The target is a DUF1844 domain-containing protein from a Planctomycetota bacterium, and the sequence used here may be just one domain of it.

Target sequence: MACILPTLLHRASKGVIMSDASSALPEANFLTFCSGLCTQALMQLGEVPFPDSGQRQENLPFARYTIDILCILREKTQGNLTQEERSYLDAAIEDLQTRMAQKQS

The site combines a largely nonpolar helical surface, including target C38, T39, L42, M43 and Y88, with a loop running from V48 through P51 to R56. The binder is a nanobody of 115 residues. Numbering runs sequentially along each chain and follows no antibody scheme.

Starting nanobody: QVQLQESGGGLVQAGGSLRLSCAASGSTSIFLALTWYRQAPGKQREWVATMLGDGVLSYASSVEGRFTLSRDNAKNTVYLQMNSLKPEDTAVYYCNLVRLSGEYWGQGTQVTVSS

Predicted starting complex, target first:
């Protein structure tokens, strides 16, 4: 929680409006953390627009890295997830790996 | 199965305001990205604004400062507050949602700004 606020305050001098951003925040939990990594991978796969341009661009080496991080997270959390959390993470990794394979074929 | 329902469009005079809603049905409120696009007759679909699931917001330069995204997690709804509307904002506005289960589009809501 507190780790994010200093970064947002630092960016206020560059035109980022800190108080407006808080109304867009999800609940802080494992699922929303994982979904953030999924979004990063999708942006890197060219499937979601980048925030600063609204354009879709591929960067497959970065997408591979992000997918690998999700795989590591799955292994490091083995035995410590709820059924919902495990199902989400498994489905996310499968989906992203499928998309990655389609881009590289 | 996810269904998107857009609402809040209509006719408004220049300088006025509208608030569009994009509500998702389904078993979870978690989304990866929710994007508003718009398309005027005879023009290409134009990116308007994106809310990432982690709360990062981005806006097209043509609407920055006038349009504001927000979310209501309890209602699984994302809002686009459109202020200081111009005739050039006239278009069908589409909600696009990316979730783990796939990408979904609404059918669009008409916004008409009269001069």
């Amino acid at each position: 929680m507190a780790c994010i606020l200093p970064t947002l305050l630092h960016r206020a001098s560059k035109g980022v409006i800190m108080s407006d951003a808080s109304s867009a925040l999800p609940e802080a939990n494992f699922l929303t953390f994982c979904s953030g990594l999924c979004t990063q991978a999708l942006m890197q796969l060219g499937e979601v627009p980048f925030p600063d341009s609204g354009q879709r661009q591929e960067n497959l080496p970065f997408a591979r890295y992000t997918i690998d991080i999700l795989c590591i997270l799955r292994e490091k959390t083995q035995g410590n997830l709820t059924q919902e959390e495990r199902s989400y993470l498994d489905a996310a990794i499968e989906d992203l790996q499928t998309r990655m394979a389609q881009k590289q074929s | 199965q996810v269904q998107l329902q857009e609402s809040g469009g209509g006719l408004v005079q220049a300088g006025g305001s509208l608030r569009l809603s994009c509500a998702a049905s389904g078993s979870t409120s978690i989304f990866l990205a929710l994007t508003w696009y718009r398309q005027a007759p005879g023009k290409q679909r134009e990116w308007v604004a994106t809310m990432l699931g982690d709360g990062v917001l981005s806006y097209a330069s043509s609407v920055e400062g006038r349009f504001t995204l927000s979310r209501d997690n309890a209602k699984n709804t994302v809002y686009l507050q459109m202020n200081s509307l111009k005739p050039e904002d006239t278009a069908v506005y589409y909600c696009n949602l990316v979730r783990l289960s796939g990408e979904y589009w609404g059918q669009g809501t008409q916004v008409t700004v009269s001069s």

All structures and effects described here come from computer prediction, so real binding may differ. Each candidate carries one mutation and is compared with the template, the best design up to that point.

Binder D54, in CDR2, only grazes target L25 and P26. Does D54S make the nanobody a weaker binder? No, predicted binding is about the same, and the template stays. Serine brushes the same residues, so the negative charge seems to contribute little in this pose.

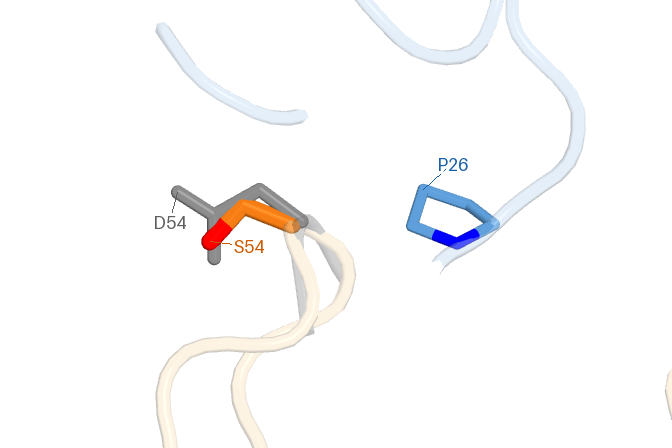
D54S beside target P26, with the old side chain in gray, the new one in orange and target residues in blue. The close-ups each come from a single predicted structure, whose polar contacts are dashed; the discussion ignores those that don't recur across predictions.

Binder S101, in CDR3, has no steady contact with the target. Is predicted binding lower or higher after S101G? Much higher, and this candidate becomes the template. The pose shifts, and the backbone of G101 forms a hydrogen bond to target D95. Binder N96 gains a hydrogen bond to target R56, and the backbone of binder R99 gains one to target R99. In exchange, binder L32 leaves target T39 and binder M51 leaves target A24. Glycine can adopt backbone angles that strain other residues, which may let CDR3 settle against the helix.

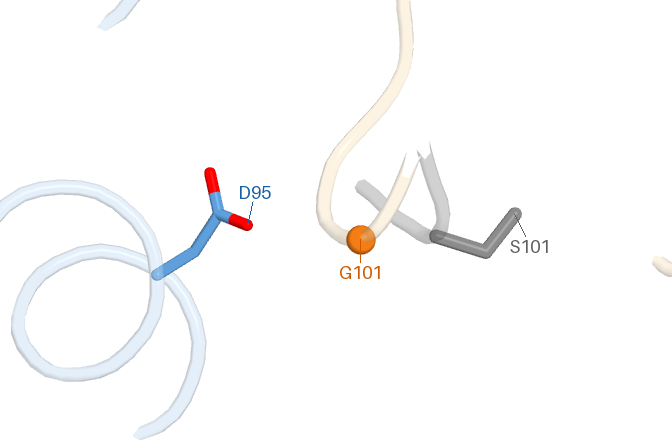
S101G near target D95, with the old binder laid onto the new pose.

Next door, binder G102 lightly touches target R99. Does G102D tend to improve or spoil binding? It is predicted to spoil it badly, and the mutation is dropped. Although an aspartate might seem a natural partner for arginine, no salt bridge forms. The pose shifts and some of the starting contacts return, but the hydrogen bonds just gained to target R56, D95 and R99 disappear. The loop probably needs glycine's flexibility or small size here.

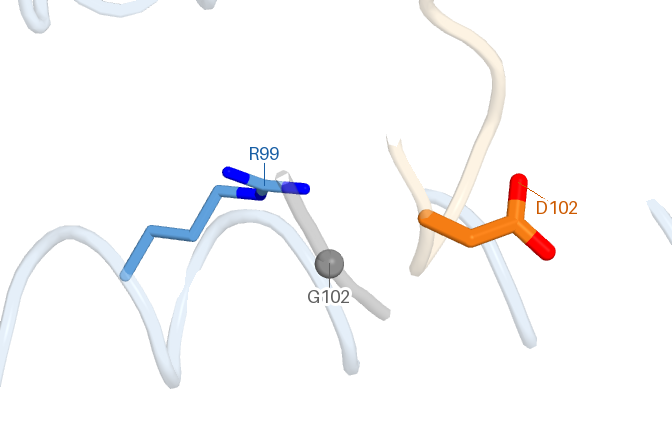
G102D beside target R99.

Binder L52, in CDR2, rests against target T39 and M43. Is the L52Y candidate worse at binding than the template? No, it is predicted to be better, and it becomes the new template. Tyrosine keeps those contacts, extends to target P51 and forms a hydrogen bond with the backbone of target P49. Its ring and hydroxyl appear well suited to spanning the space between helix and loop.

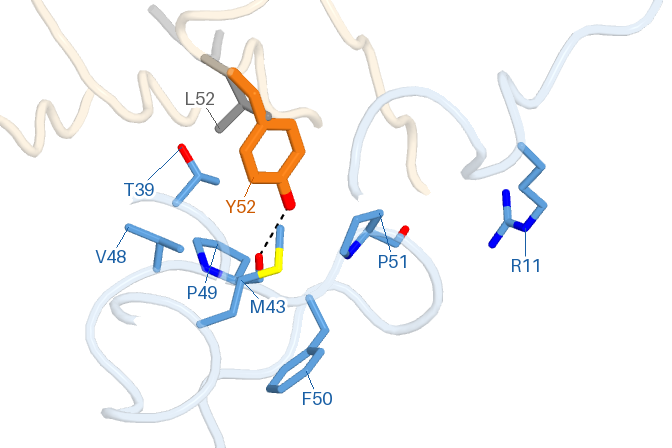
L52Y among target T39, M43, P49 and P51.

Binder S58, in CDR2, lies against target P51 and forms a hydrogen bond to its backbone. Does binding rise after S58I? No, in the model it falls sharply, and serine stays. Isoleucine contacts target K14 and P51 but cannot supply the hydrogen bond. Binder L32 loses its contact with target C38, and gains elsewhere, including a salt bridge from binder D54 to target R11, do not compensate. The missing hydroxyl or the added bulk could be responsible.

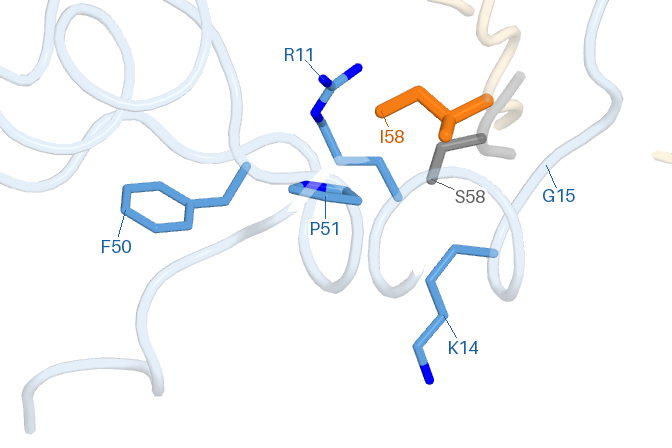
S58I near target K14 and P51.

Binder Y52 contacts target T39, M43 and P51 and bonds to the P49 backbone. Does Y52V weaken binding? Yes, predicted binding is far weaker, so tyrosine is kept. The pose shifts, and valine reaches only T39. It is probably too short to connect the helix with the loop.

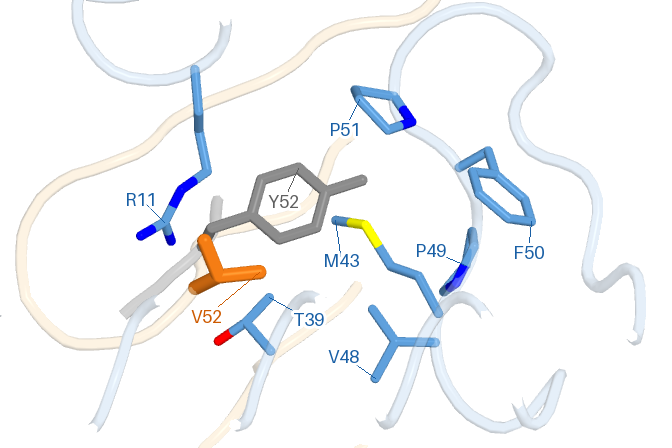
Y52V among target T39, M43, P49 and P51.

Binder V56, in CDR2, now sits against target T7 and L8. Is binding lower or higher after V56Y? Neither, as the prediction is essentially unchanged, and the template stands. Tyrosine touches target T7, H10, R11 and P51, while binder W47 picks up target D52. A wider spread of contacts evidently need not bring an advantage.

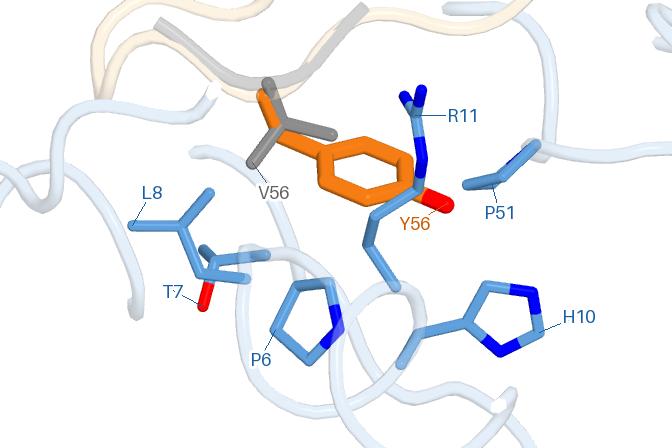
V56Y near target T7, H10, R11 and P51.

Binder R99, in CDR3, forms a hydrogen bond through its backbone to target R99. Does R99K tend to help or harm binding? In the prediction it seems to do neither, and it is not adopted. Lysine keeps the positive charge but only skims target R99, which suggests that this hydrogen bond is dispensable on its own.

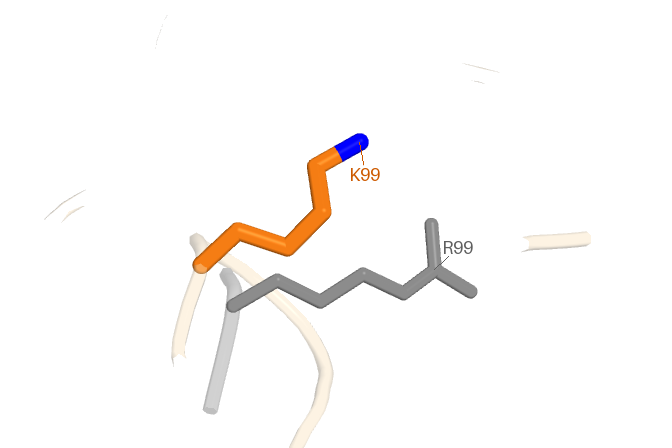
R99K, with no target residue close enough to be drawn.

Back in CDR2, binder V56 still lies against target T7 and L8. Is the V56I candidate a worse binder than the template? No, the two are predicted to be comparable, and valine remains. Isoleucine makes only glancing contact with target R11, while binder I30 and L100 gain contacts with target Y88 and A91, respectively. Together with the tyrosine result, this suggests a tolerant position.

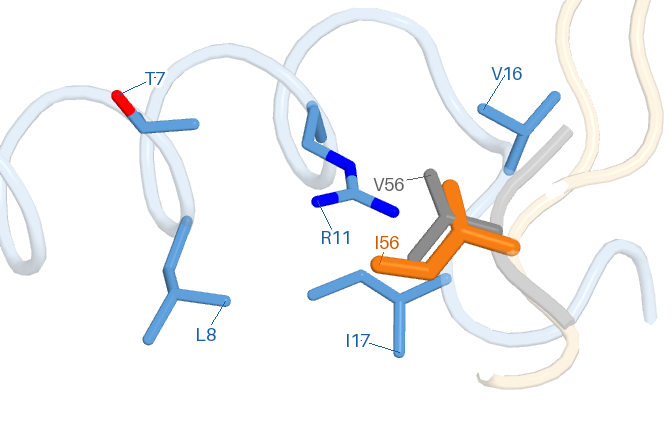
V56I near target T7, L8 and R11.

Binder A33, in CDR1, touches target V48. Does binding rise after A33V? No, computed binding stays flat, and the template is unchanged. Valine meets the same V48, and binder D54 gains a contact with target L8 and a salt bridge to target R11. There seems to be room for the larger side chain, but little reward for it.

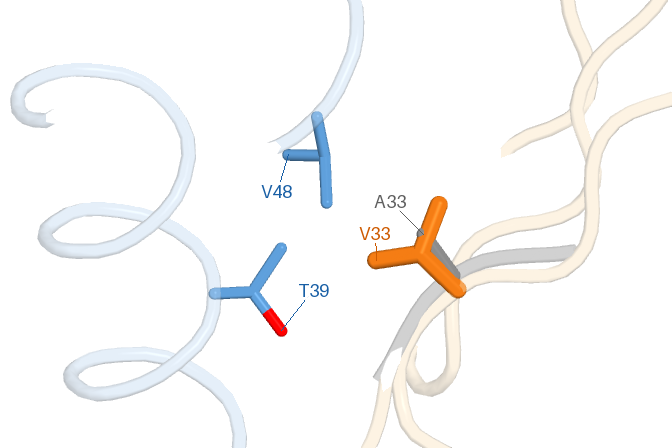
A33V beside target T39 and V48.

Binder N96, at the base of CDR3, forms a hydrogen bond to target R56. Does N96E make the nanobody a weaker binder? Yes, it is predicted to be weaker, and asparagine stays. Glutamate forms a salt bridge with R56, and binder Y37 gains a hydrogen bond to it. However, binder E103 loses its own bridge to R56 and pairs with target R99 instead. The two glutamates may compete for the arginine, so the new charge displaces an existing partner.

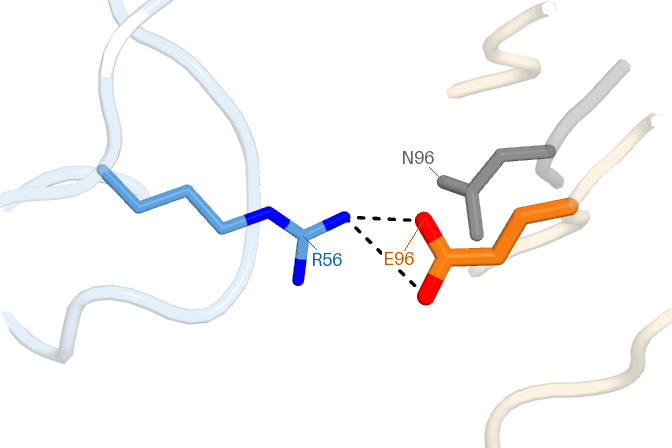
N96E beside target R56.

Binder Y59, in CDR2, has only a faint contact with target R11. Is predicted binding lower or higher after Y59D? It is about level, and the mutation is not kept. Aspartate makes no steady contact, so the nearby arginine apparently offers it no useful pairing.

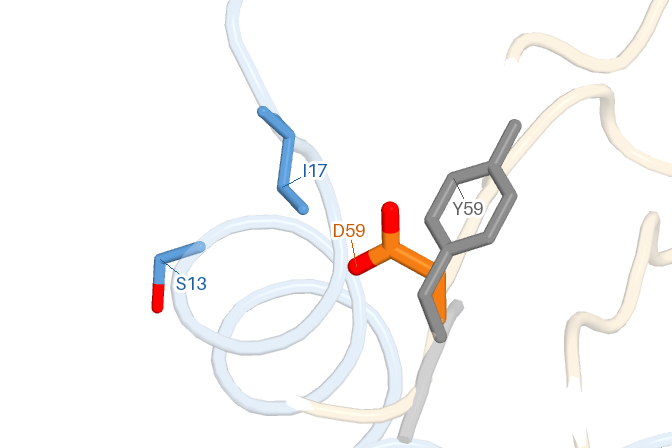
Y59D near target S13 and I17.

Would Y59N, replacing that same tyrosine at the fringe of target R11, tend to improve or spoil binding? The model suggests neither, and the template holds. Asparagine also has no lasting contact with the target. With charged and neutral replacements behaving alike, this position probably lies outside the working interface.

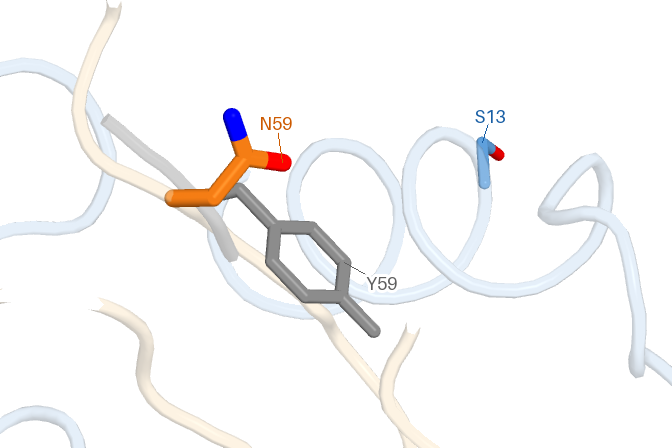
Y59N near target S13.

In the current pose, binder D54 forms a hydrogen bond to target T7. Is the D54I candidate worse at binding than the template? No, it is predicted to bind better, and it takes over as the template. Isoleucine gives up the hydrogen bond and nestles against target L8 and S35. Covering this surface with a nonpolar side chain probably pays more than holding a charge there. Serine made no difference at this position, but it was tried in the earlier pose and offers little nonpolar surface.

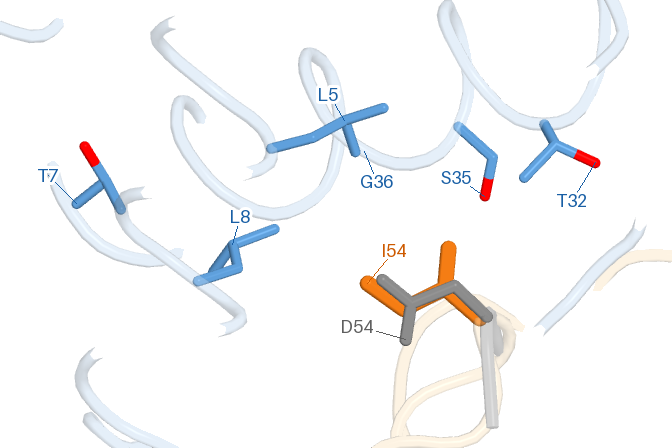
D54I among target T7, L8, T32 and S35.

Binder Y52 still spans target T39, M43 and P51, with its hydrogen bond to the P49 backbone. Does binding rise after Y52N? No, predicted binding drops steeply, and tyrosine is retained. Asparagine touches only T39, and a new contact between binder I54 and target G36 does not make up for the loss. As with valine, the likely problem is reach, which a polar group alone cannot replace.

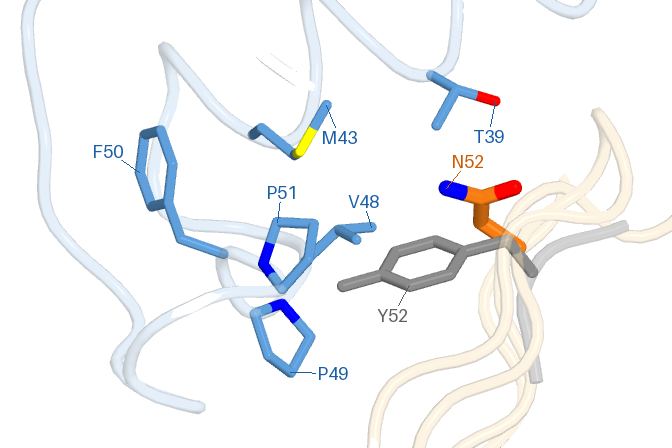
Y52N among target T39, M43, P49 and P51.

Binder L57, in CDR2, brushes target V16, I17 and S19. Does L57I weaken binding? No, expected binding is much the same, and leucine stays. Isoleucine has no steady contact, which implies that those light touches matter little.

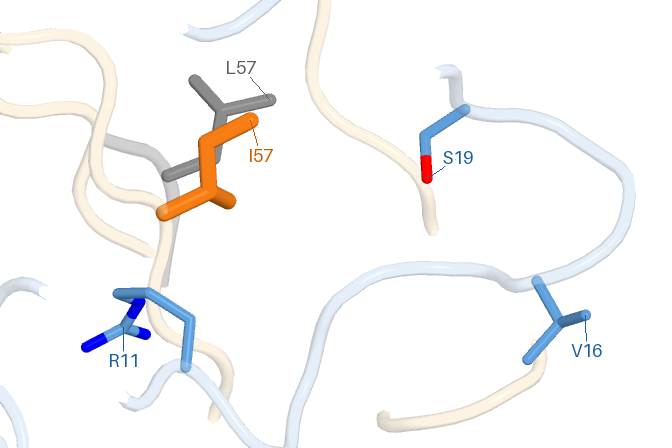
L57I near target R11, V16 and S19.

Binder G102, in CDR3, just grazes target D95 and R99. Is binding lower or higher after G102A? The prediction is lower, so glycine is kept. Alanine grazes only R99, and binder I54 gains target G36. These small changes do not explain the decline. Since both alanine and aspartate fare worse, though, the likely problem is having a side chain here at all.

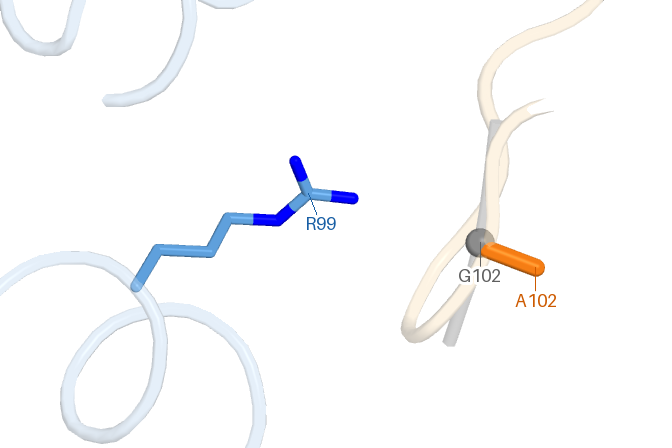
G102A beside target R99.

Binder A33 still rests on target V48, now in a template that carries I54. Does A33V tend to improve or spoil binding in this setting? Again it is predicted to do neither, and alanine remains. Valine keeps the V48 contact, so either small nonpolar residue seems adequate.

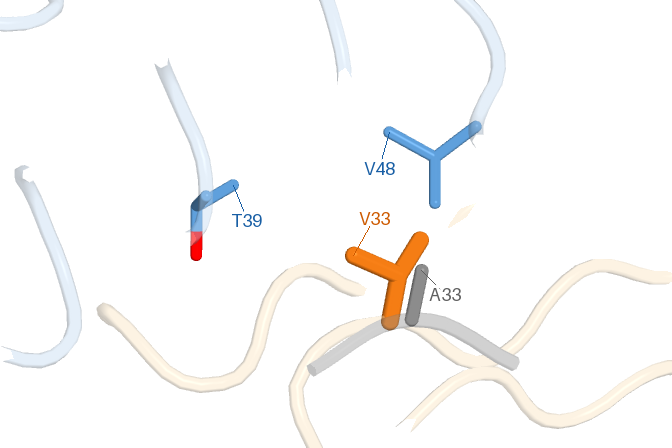
A33V beside target T39 and V48, in the template carrying I54.

The best design overall is L52Y+D54I+S101G. It is predicted to bind far better than the starting nanobody, and its interface is modelled with confidence.

Final sequence: QVQLQESGGGLVQAGGSLRLSCAASGSTSIFLALTWYRQAPGKQREWVATMYGIGVLSYASSVEGRFTLSRDNAKNTVYLQMNSLKPEDTAVYYCNLVRLGGEYWGQGTQVTVSS

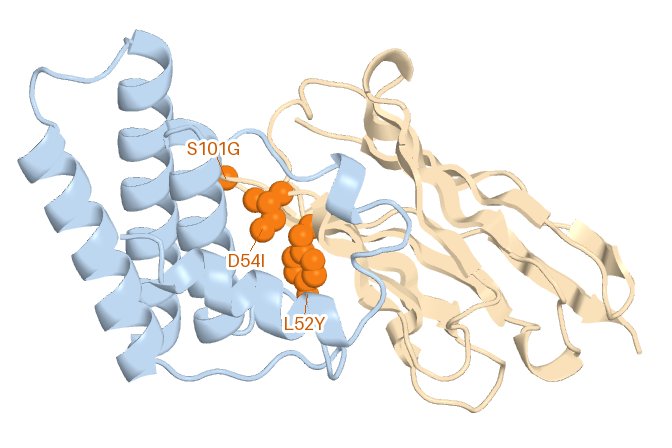
The whole final complex, with the target in pale blue, the binder in pale orange and the side chains that differ from the start as orange spheres.

What, then, does this target want from a binder? In CDR3, the predictions favor glycine at both 101 and 102, where the backbone approaches target D95 and the neighbouring L100 lies against target Y88, A91 and A92. In CDR2, they favor tyrosine at 52, long enough to join target T39 and M43 to the loop at P49 and P51, and nonpolar isoleucine at 54, against target L8 and S35. Small, polar serine is preferred to isoleucine at 58, beside target P51, although its hydrogen bond is not evident in the final model.

Target R56 is met by neutral binder N96, framework Y37 and the charge of E103. Binder L32 covers target C38 and L42, A33 and V98 cover target V48, and framework W47 lies along the target loop, though of these nonpolar residues only A33 was varied.

The predictions argue against a side chain at binder position 102, short residues at 52, a bulky nonpolar residue at 58 and an added negative charge at 96. Binder positions 33, 56, 57, 59 and 99 tolerate the mutations tried, with no predicted gain.